# Substitutions in a minibinder against an immunity protein 63 domain-containing protein

The starting design was a helical minibinder of 68 residues, modelled against an immunity protein 63 domain-containing protein from Actinomycetota.

Target: MRRTTPDPELDALERRAHAIGERIGAPRAAYPPFGTRLDAGYPNVDRRDGAWVWEVHERGRLLEHRTTRDEDEILYWIFVDVTRWMGQEWARGRPSYAPDTRVTWAGRILELLADLEPRWLERFLREEDSWLSTVRWPDGPPDPYGGSWARRVRRRLRGPRSPPG

Starting design: MFRNLERFRENVDEIGFLFGVEISEEDKAELREILASDDSEEAADQLLEFIDEKYGLKNAKDLRPFLF

Structure prediction before any mutation:
């Protein structure tokens, strides 16, 4: 259900998120709803009391609740969710990387985050290290400061280094 | 609905895809019982505990956000 009260700041956040996501081709279906509570167990983005709100409801129960006044923070939460969805859908269309299918879908998430914002990739690698390190990466686990994944992704985004000038 | 949790309710084979494990047919029956719960938080927690204990996936609970 759509909100009945207009919120121009929430509408602006939605437009900004969509503009950012165009860099990775994010379809509208990948985004959480804005200003609408879908009581179906997936995240919703809202604005309440001057703060950005991230909530998950299912069958009338509040399963998750986070707030922030920082726009970069809510955008990070949004794009971790968007890239989670996109990575898994992308991986379904490809041969599994046996024995660990997580290599395929998690690896895609890392690529997408790098395309969006390298600082978001670095943050994701740090915050999700506990499970990322358990994935059976063929080249070893990602490392935000020295792993081949992080270095290769950053080079692609910045292009080859050239002489000064 | 939970994007992955509800997907698992509709097709238990999706669990192995998310966690990177091959789930036996016997374990799928147990997982269907876990997923039948009306309490989605309990189902999610029991699923994660099941994967940790039965398939040795340490830190499976850190994938809890992927169930939503």
């Amino acid at each position: 259900m759509r909100r009945t009260t207009p919120d121009p700041e929430l509408d602006a956040l939605e437009r900004r998120a969509h503009a950012i996501g165009e860099r990775i081709g994010a379809p509208r279906a990948a985004y959480p709803p804005f200003g609408t509570r879908l009581d179906a167990g997936y995240p919703n983005v809202d604005r309440r009391d001057g703060a950005w709100v991230w909530e998950v409801h299912e069958r009338g129960r509040l399963l998750e609740h986070r707030t922030t006044r920082d726009e970069d923070e809510i955008l990070y939460w949004i794009f971790v969710d968007v890239t989670r969805w996109m990575g898994q859908e992308w991986a379904r269309g490809r041969p599994s990387y046996a024995p660990d299918t997580r290599v395929t879908w998690a690896g895609r998430i890392l690529e997408l985050l790098a395309d969006l914002e390298p600082r978001w990739l670095e943050r994701f690698l740090r915050e999700e290290d506990s499970w990322l390190s358990t994935v059976r990466w063929p080249d070893g686990p990602p490392d935000p400061y020295g792993g081949s994944w992080a270095r290769r992704v950053r080079r692609r985004l910045r292009g080859p280094r050239s002489p000064p000038g | 609905m939970f994007r992955n949790l509800e997907r698992f309710r509709e097709n238990v084979d999706e669990i192995g895809f998310l966690f990177g494990v091959e789930i036996s047919e016997e374990d799928k029956a147990e997982l269907r019982e876990i997923l039948a719960s009306d309490d989605s938080e309990e189902a999610a927690d029991q699923l994660l505990e099941f994967i940790d204990e039965k398939y040795g996936l340490k830190n499976a609970k850190d994938l809890r956000p992927f169930l939503f």

The binder's second and fifth helices lay against a target surface that included Trp105 and Trp131. Its N-terminal segment reached target Tyr42, Asp81 and Glu89, while an acidic stretch paired with target Arg59 and Arg61. All structures and binding changes described here were computed, not measured in the laboratory. Each round altered the incumbent, the best design so far.

## Round 1: p.Gly16Ala and p.Leu18Met

In the binder's second helix, Gly16 grazed target Thr101, while Leu18 packed against target Trp105 and hydrogen-bonded to it through the backbone. The substitutions seemed to leave predicted affinity intact, and the incumbent stayed. Ala16 added a backbone hydrogen bond to Thr101. Met18 kept both contacts, suggesting that another flexible hydrophobic residue could cover the tryptophan.

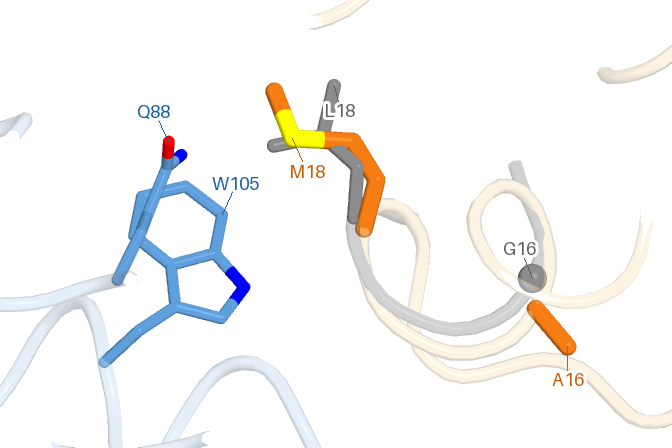
Binder p.Leu18Met and p.Gly16Ala near target Gln88 and Trp105, with old side chains gray, new ones orange and target residues blue. Only one of the repeated predictions is pictured each time, with dashes for its possible hydrogen bonds; the text goes by what most predictions agree on, which may be fewer bonds.

## Round 2: p.Leu18Glu and p.Phe68Leu

Binder Leu18 rested on target Trp105, and the terminal Phe68 brushed target Gly41 and Leu63. Against the incumbent, the variant lost heavily on predicted affinity. It could not be placed reliably. A carboxylate against the tryptophan was a plausible cause, although neither substitution was tested alone.

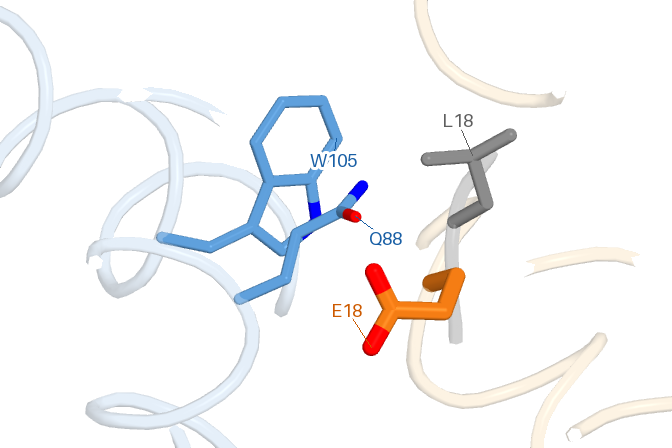
Binder p.Leu18Glu near target Gln88 and Trp105.

## Round 3: p.Asp39Asn and p.Phe66Ile

Binder Asp39, in a loop, formed a salt bridge with target Arg61. Phe66, in the fifth helix, contacted target Arg84, Trp105, Ile109 and Trp131. The modelling indicated probably no real difference in affinity, and the incumbent was retained. Asn39 lost the bridge and Ile66 kept only Arg84 and Trp105. New packing of binder Leu18 on target Gln88 may have compensated.

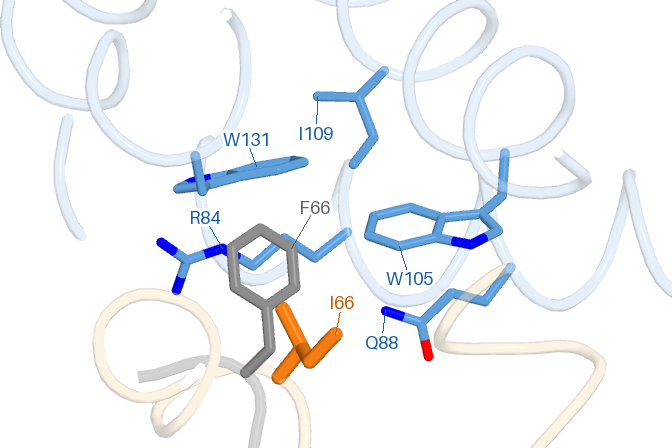
Binder p.Phe66Ile near target Arg84, Trp105, Ile109 and Trp131.

## Round 4: p.Phe17Glu, p.Gly20Ala and p.Leu63Ile

Binder Phe17 lay against target Ala91, Arg92, Thr101 and Trp105. The backbone of Gly20, just beyond that helix, bonded to target Arg136, and binder Leu63 touched target Trp131. With these substitutions, modelled binding dropped sharply. No dependable pose emerged. Burying a charge at position 17, restricting the glycine loop or introducing a β-branched residue into the fifth helix could each have contributed.

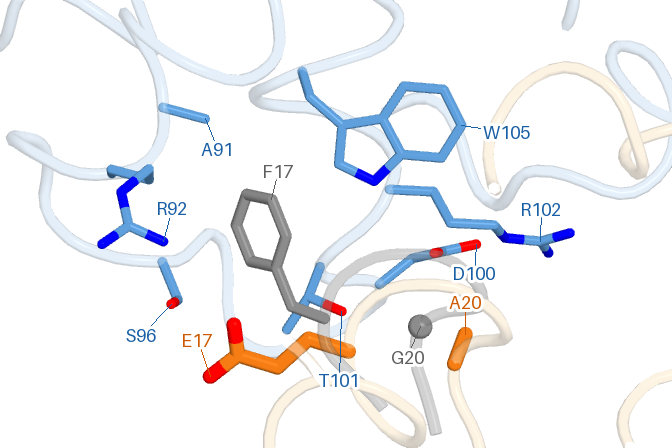
Binder p.Phe17Glu and p.Gly20Ala near target Ala91, Arg92, Thr101 and Trp105.

## Round 5: p.Arg3Leu, p.Phe19Tyr and p.Phe68Tyr

Binder Arg3 paired with target Asp81 and packed against Tyr42 and Trp85. The Phe19 backbone bonded to target Arg102, while Phe68 made only glancing contact. The combination seemed to diminish predicted affinity greatly. Tyr19 kept its bond and Tyr68 reached target Pro43, Glu64 and Arg84, but Leu3 had no stable partner. The binder shifted, and its Arg7 lost target Glu89, suggesting that Arg3 had anchored the N-terminal segment.

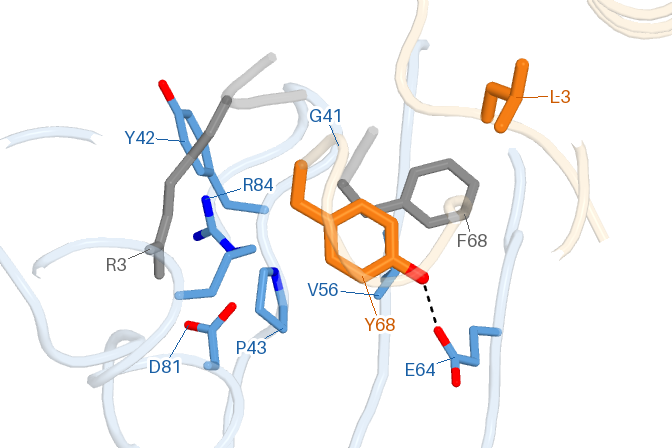
Binder p.Phe68Tyr and p.Arg3Leu near target Tyr42, Pro43, Glu64 and Asp81.

## Round 6: p.Asn4Phe, p.Phe17Ala and p.Leu18Ile

Binder Asn4, in the first helix, hydrogen-bonded to target Gln88, while Phe17 and Leu18 shared target Trp105. The variant fell far behind the incumbent on predicted affinity. Phe4 replaced the hydrogen bond with packing, and Ile18 touched both target residues. Ala17 kept only a backbone bond to target Thr101, so lost hydrophobic bulk was one likely cost.

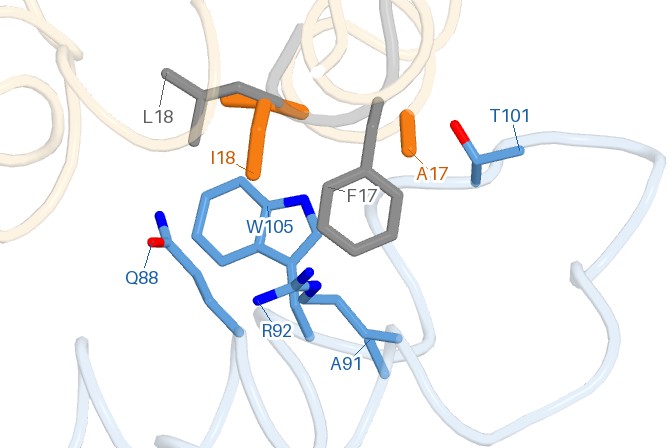
Binder p.Phe17Ala and p.Leu18Ile near target Gln88, Ala91, Thr101 and Trp105.

## Round 7: p.Phe17Met, p.Asp52Glu and p.Asp62Ala

Binder Phe17 occupied the site between target Ala91 and Trp105, while Asp52, in the fourth helix, had no regular partner. Asp62, in the fifth, hydrogen-bonded to target Ser130 and packed against Trp131. The computed result was probably a large loss in affinity. Without a credible pose the cause remained uncertain, although alanine could not have supplied a side-chain bond to Ser130.

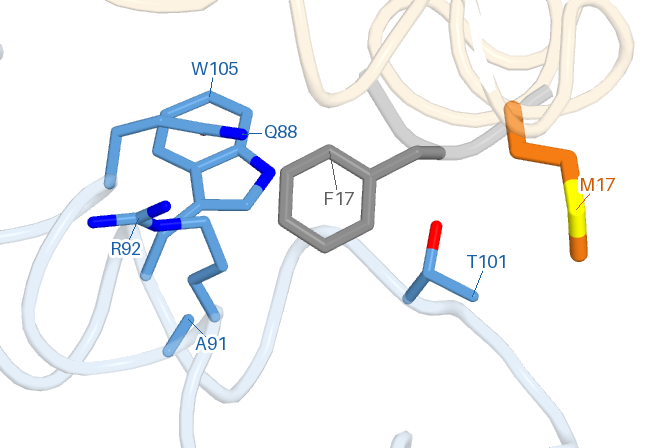
Binder p.Phe17Met near target Ala91, Arg92, Thr101 and Trp105.

## Round 8: p.Phe17Met and p.Leu63Phe

Binder Phe17 again started against target Ala91, Arg92, Thr101 and Trp105, whereas binder Leu63 reached only target Trp131. With this pair, modelled binding rose, and the variant became the incumbent. Met17 kept the backbone bonds to Thr101 and Trp105 but packed only on Thr101. Phe63 spanned target Arg102, Trp105 and Trp131, its ring perhaps taking over coverage of Trp105. Neither substitution could be credited alone, but the methionine's presence here cast suspicion on p.Asp62Ala in the preceding round.

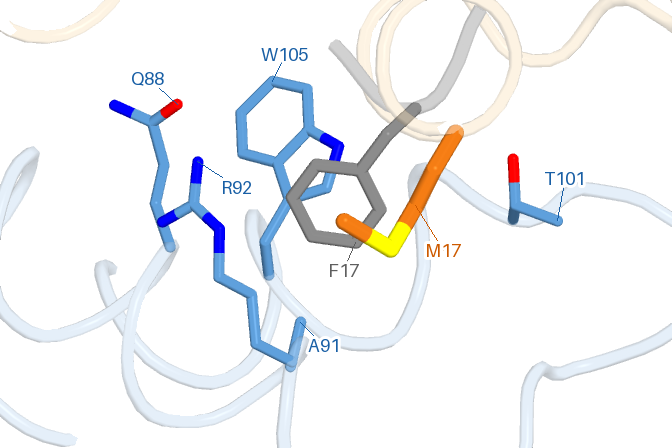
Binder p.Phe17Met beside target Thr101 and Trp105.

## Round 9: p.Gly20Ala and p.Phe66Met

Binder Gly20 now skirted target Asp100, Thr101, Arg102 and Arg136. Phe66 packed against target Arg84, Gln88, Trp105, Ile109 and Trp131. The substitutions seemed to weaken predicted affinity severely. As in the earlier variant containing Ala20, no reliable pose was found, hinting that the loop needed glycine's conformational freedom. Met66 may also have contributed.

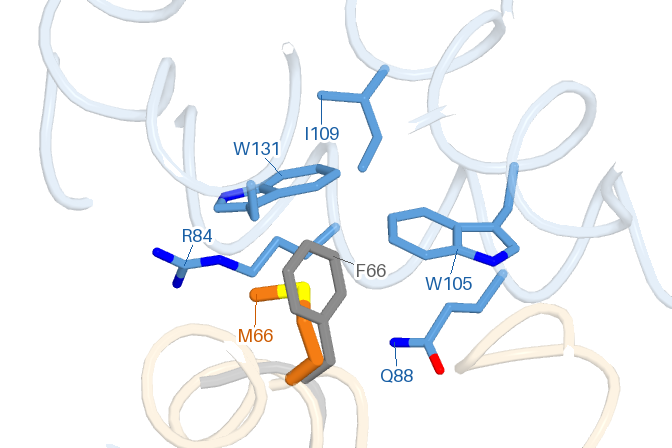
Binder p.Phe66Met, laid onto the earlier design's pose, near target Arg84, Trp105, Ile109 and Trp131.

## Round 10: p.Glu14Asp and p.Phe66Met

Binder Glu14, in the second helix, formed a salt bridge with target Arg92, and Phe66 filled the site beside target Ile109. Against the incumbent, the variant lost by a wide margin on predicted affinity. Asp14, apparently too short, scarcely reached Arg92. Met66 retained only target Trp105 and Trp131, and the binder shifted. Unlike the tolerated isoleucine, methionine had lost target Arg84, which may have mattered.

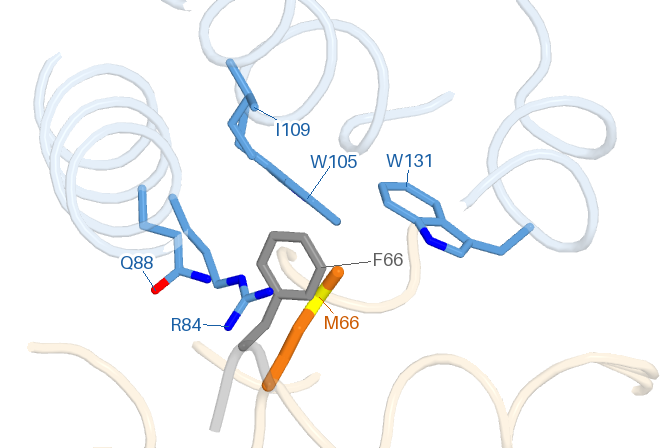
Binder p.Phe66Met near target Arg84, Trp105, Ile109 and Trp131.

## Round 11: p.Phe2Tyr, p.Phe8Tyr and p.Glu41Val

Binder Phe2 packed against target Gly41 and Leu63, while Phe8, in the first helix, had no lasting contact. Glu41, in the fourth helix, paired with target Arg61 and touched Leu63. The prediction was probably a gain in affinity, and all three substitutions entered the incumbent. Tyr2 packed against target Tyr42 and formed a backbone bond with it. Tyr8 hydrogen-bonded to target Gln88, replacing binder Asn4 there. Val41 lay on target Glu58 and Leu63, where compact packing, with one less negative charge near Glu58, may have outweighed the lost salt bridge.

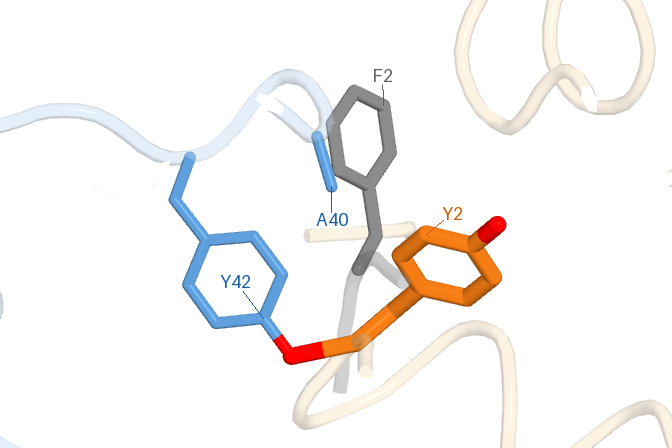
Binder p.Phe2Tyr near target Ala40 and Tyr42, with the old binder laid onto the new pose.

## Round 12: p.Asp39Gln and p.Phe63Ser

Binder Asp39 now paired with target Arg59, close to the like-charged Glu58, and Phe63 covered target Arg102, Trp105 and Trp131. With these substitutions, computed binding fell steeply. Gln39 only grazed Arg59, and Ser63 kept only Trp131. Because neutralizing position 39 had been tolerated in an earlier design, losing the aromatic ring was the likelier cause.

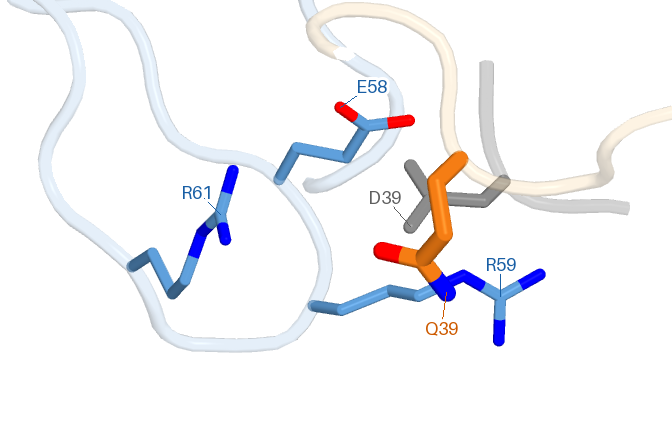
Binder p.Asp39Gln near target Glu58, Arg59 and Arg61.

## Round 13: p.Asp52Glu, p.Lys58Glu and p.Phe68Arg

Binder Asp52 and Lys58 had no persistent target contacts, and Phe68 rested on target Gly41. The substitutions seemed to leave predicted affinity unchanged and were not carried forward. Neither new glutamate engaged the target. Arg68 packed against target Val56 and paired with Glu64, but binder Arg3 lost its salt bridge to target Asp81, possibly cancelling any benefit.

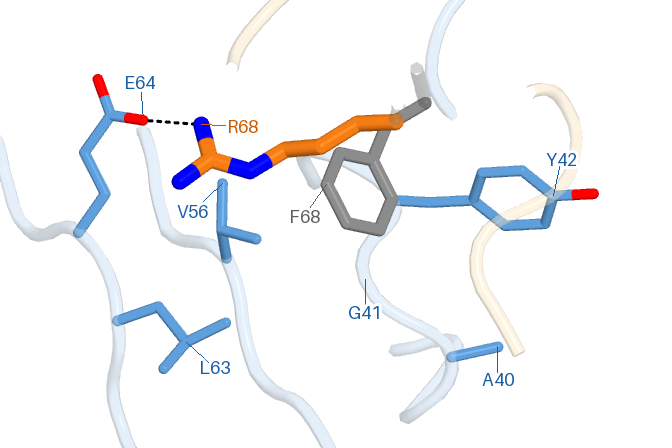
Binder p.Phe68Arg near target Gly41, Val56 and Glu64.

## Round 14: p.Tyr2Phe, p.Leu18Asn and p.Val41Gln

Binder Tyr2 engaged target Tyr42, Leu18 covered target Trp105, and Val41 lay on target Glu58 and Leu63. The variant trailed the incumbent badly on predicted affinity. Phe2 moved to target Gly41, Glu58 and Leu63, while Gln41 kept only Leu63. Asn18 stopped packing on Trp105 and bonded to target Gln88, which binder Tyr8 released. Together with round 2, this suggested that polar residues suited position 18 poorly.

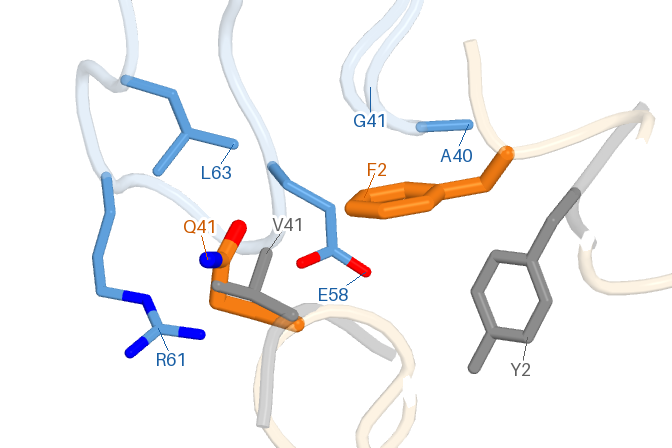
Binder p.Tyr2Phe and p.Val41Gln near target Gly41, Glu58 and Leu63, with the old binder laid onto the new pose.

## Round 15: p.Phe19Tyr and p.Phe68Tyr

Binder Phe19 made slight contact with target Arg102, and Phe68 packed against target Gly41. The modelling pointed to a probable loss in affinity. Tyr19 remained peripheral, while Tyr68 touched target Pro43 and Val56 and hydrogen-bonded to Glu64. Binder Asn59 lost its bond to target Thr134, but the contacts did not clearly explain the decline. The larger loss in round 5 was consistent with an added cost from p.Arg3Leu, although the parent designs differed.

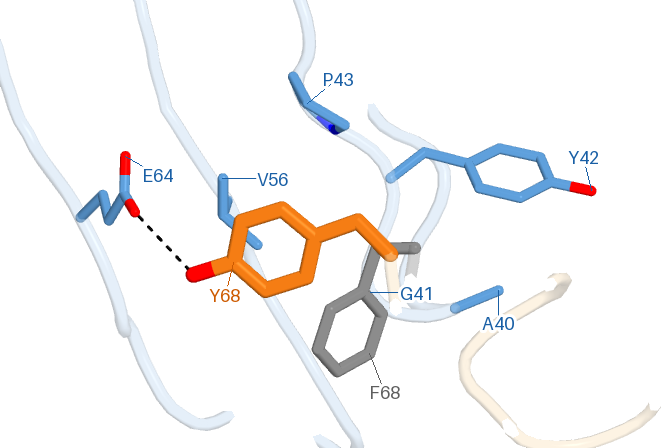
Binder p.Phe68Tyr near target Gly41, Pro43, Val56 and Glu64.

## Round 16: p.Glu14Leu, p.Asp62Glu and p.Pro65Leu

Binder Glu14 paired with target Arg92, Asp62 engaged target Ser130 and Trp131, and Pro65, in the fifth helix, touched target Arg84. With these substitutions, modelled binding dropped markedly. Glu62 and Leu65 kept those partners, and Glu62 added a bond to the Trp131 backbone. Leu14 still packed against Arg92 but could not pair with its charge. As in round 10, losing this salt bridge was a plausible, though unisolated, cause.

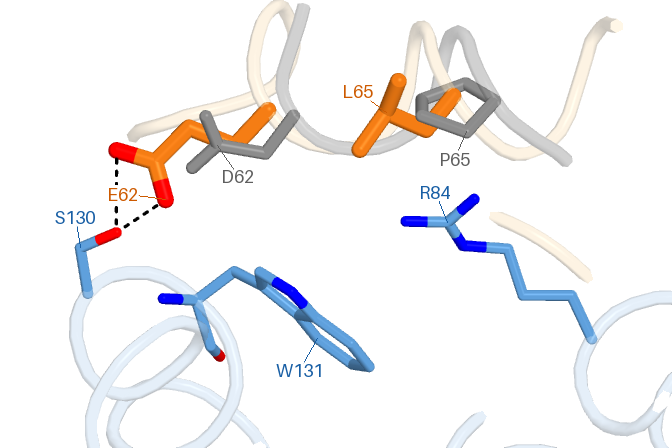
Binder p.Asp62Glu and p.Pro65Leu near target Arg84, Ser130 and Trp131.

## What the predictions favored

The best design came from round 11 and carried p.Phe2Tyr, p.Phe8Tyr, p.Phe17Met, p.Glu41Val and p.Leu63Phe. Its interface was modelled with confidence, and its predicted binding far exceeded that of the starting design.

Final design: MYRNLERYRENVDEIGMLFGVEISEEDKAELREILASDDSVEAADQLLEFIDEKYGLKNAKDFRPFLF

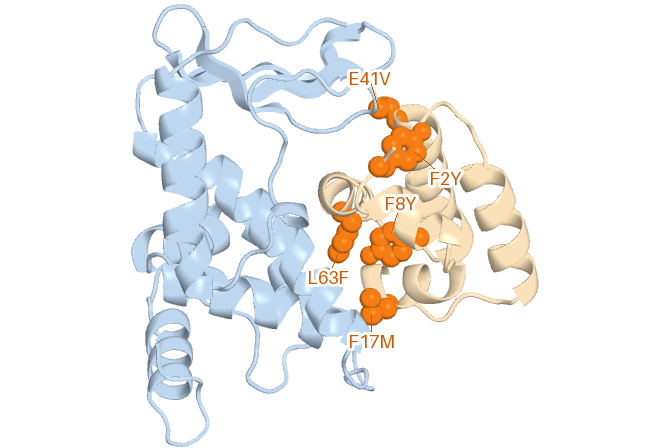
The final complex, with the target pale blue, the binder pale orange and side chains that differ from the start as orange spheres.

Because substitutions were always combined, individual preferences remained inferences. The predictions favored hydrophobic coverage of target Thr101, Trp105 and Trp131: binder Met17 together with Phe63, leucine or methionine at 18, and phenylalanine at 66, where isoleucine was tolerated early on.

Around this core, they favored binder Arg3 against target Asp81, Glu14 against Arg92 and Asp62 against Ser130. They also favored Tyr2 beside target Tyr42, Tyr8 bonding to target Gln88 and a compact valine at binder position 41.

They argued against small or polar residues at binder positions 17, 18 and 63, alanine at 20, methionine at 66, and substitutions that broke the salt bridge to target Arg92. Extra contacts from the binder's C-terminal residue brought no predicted gain.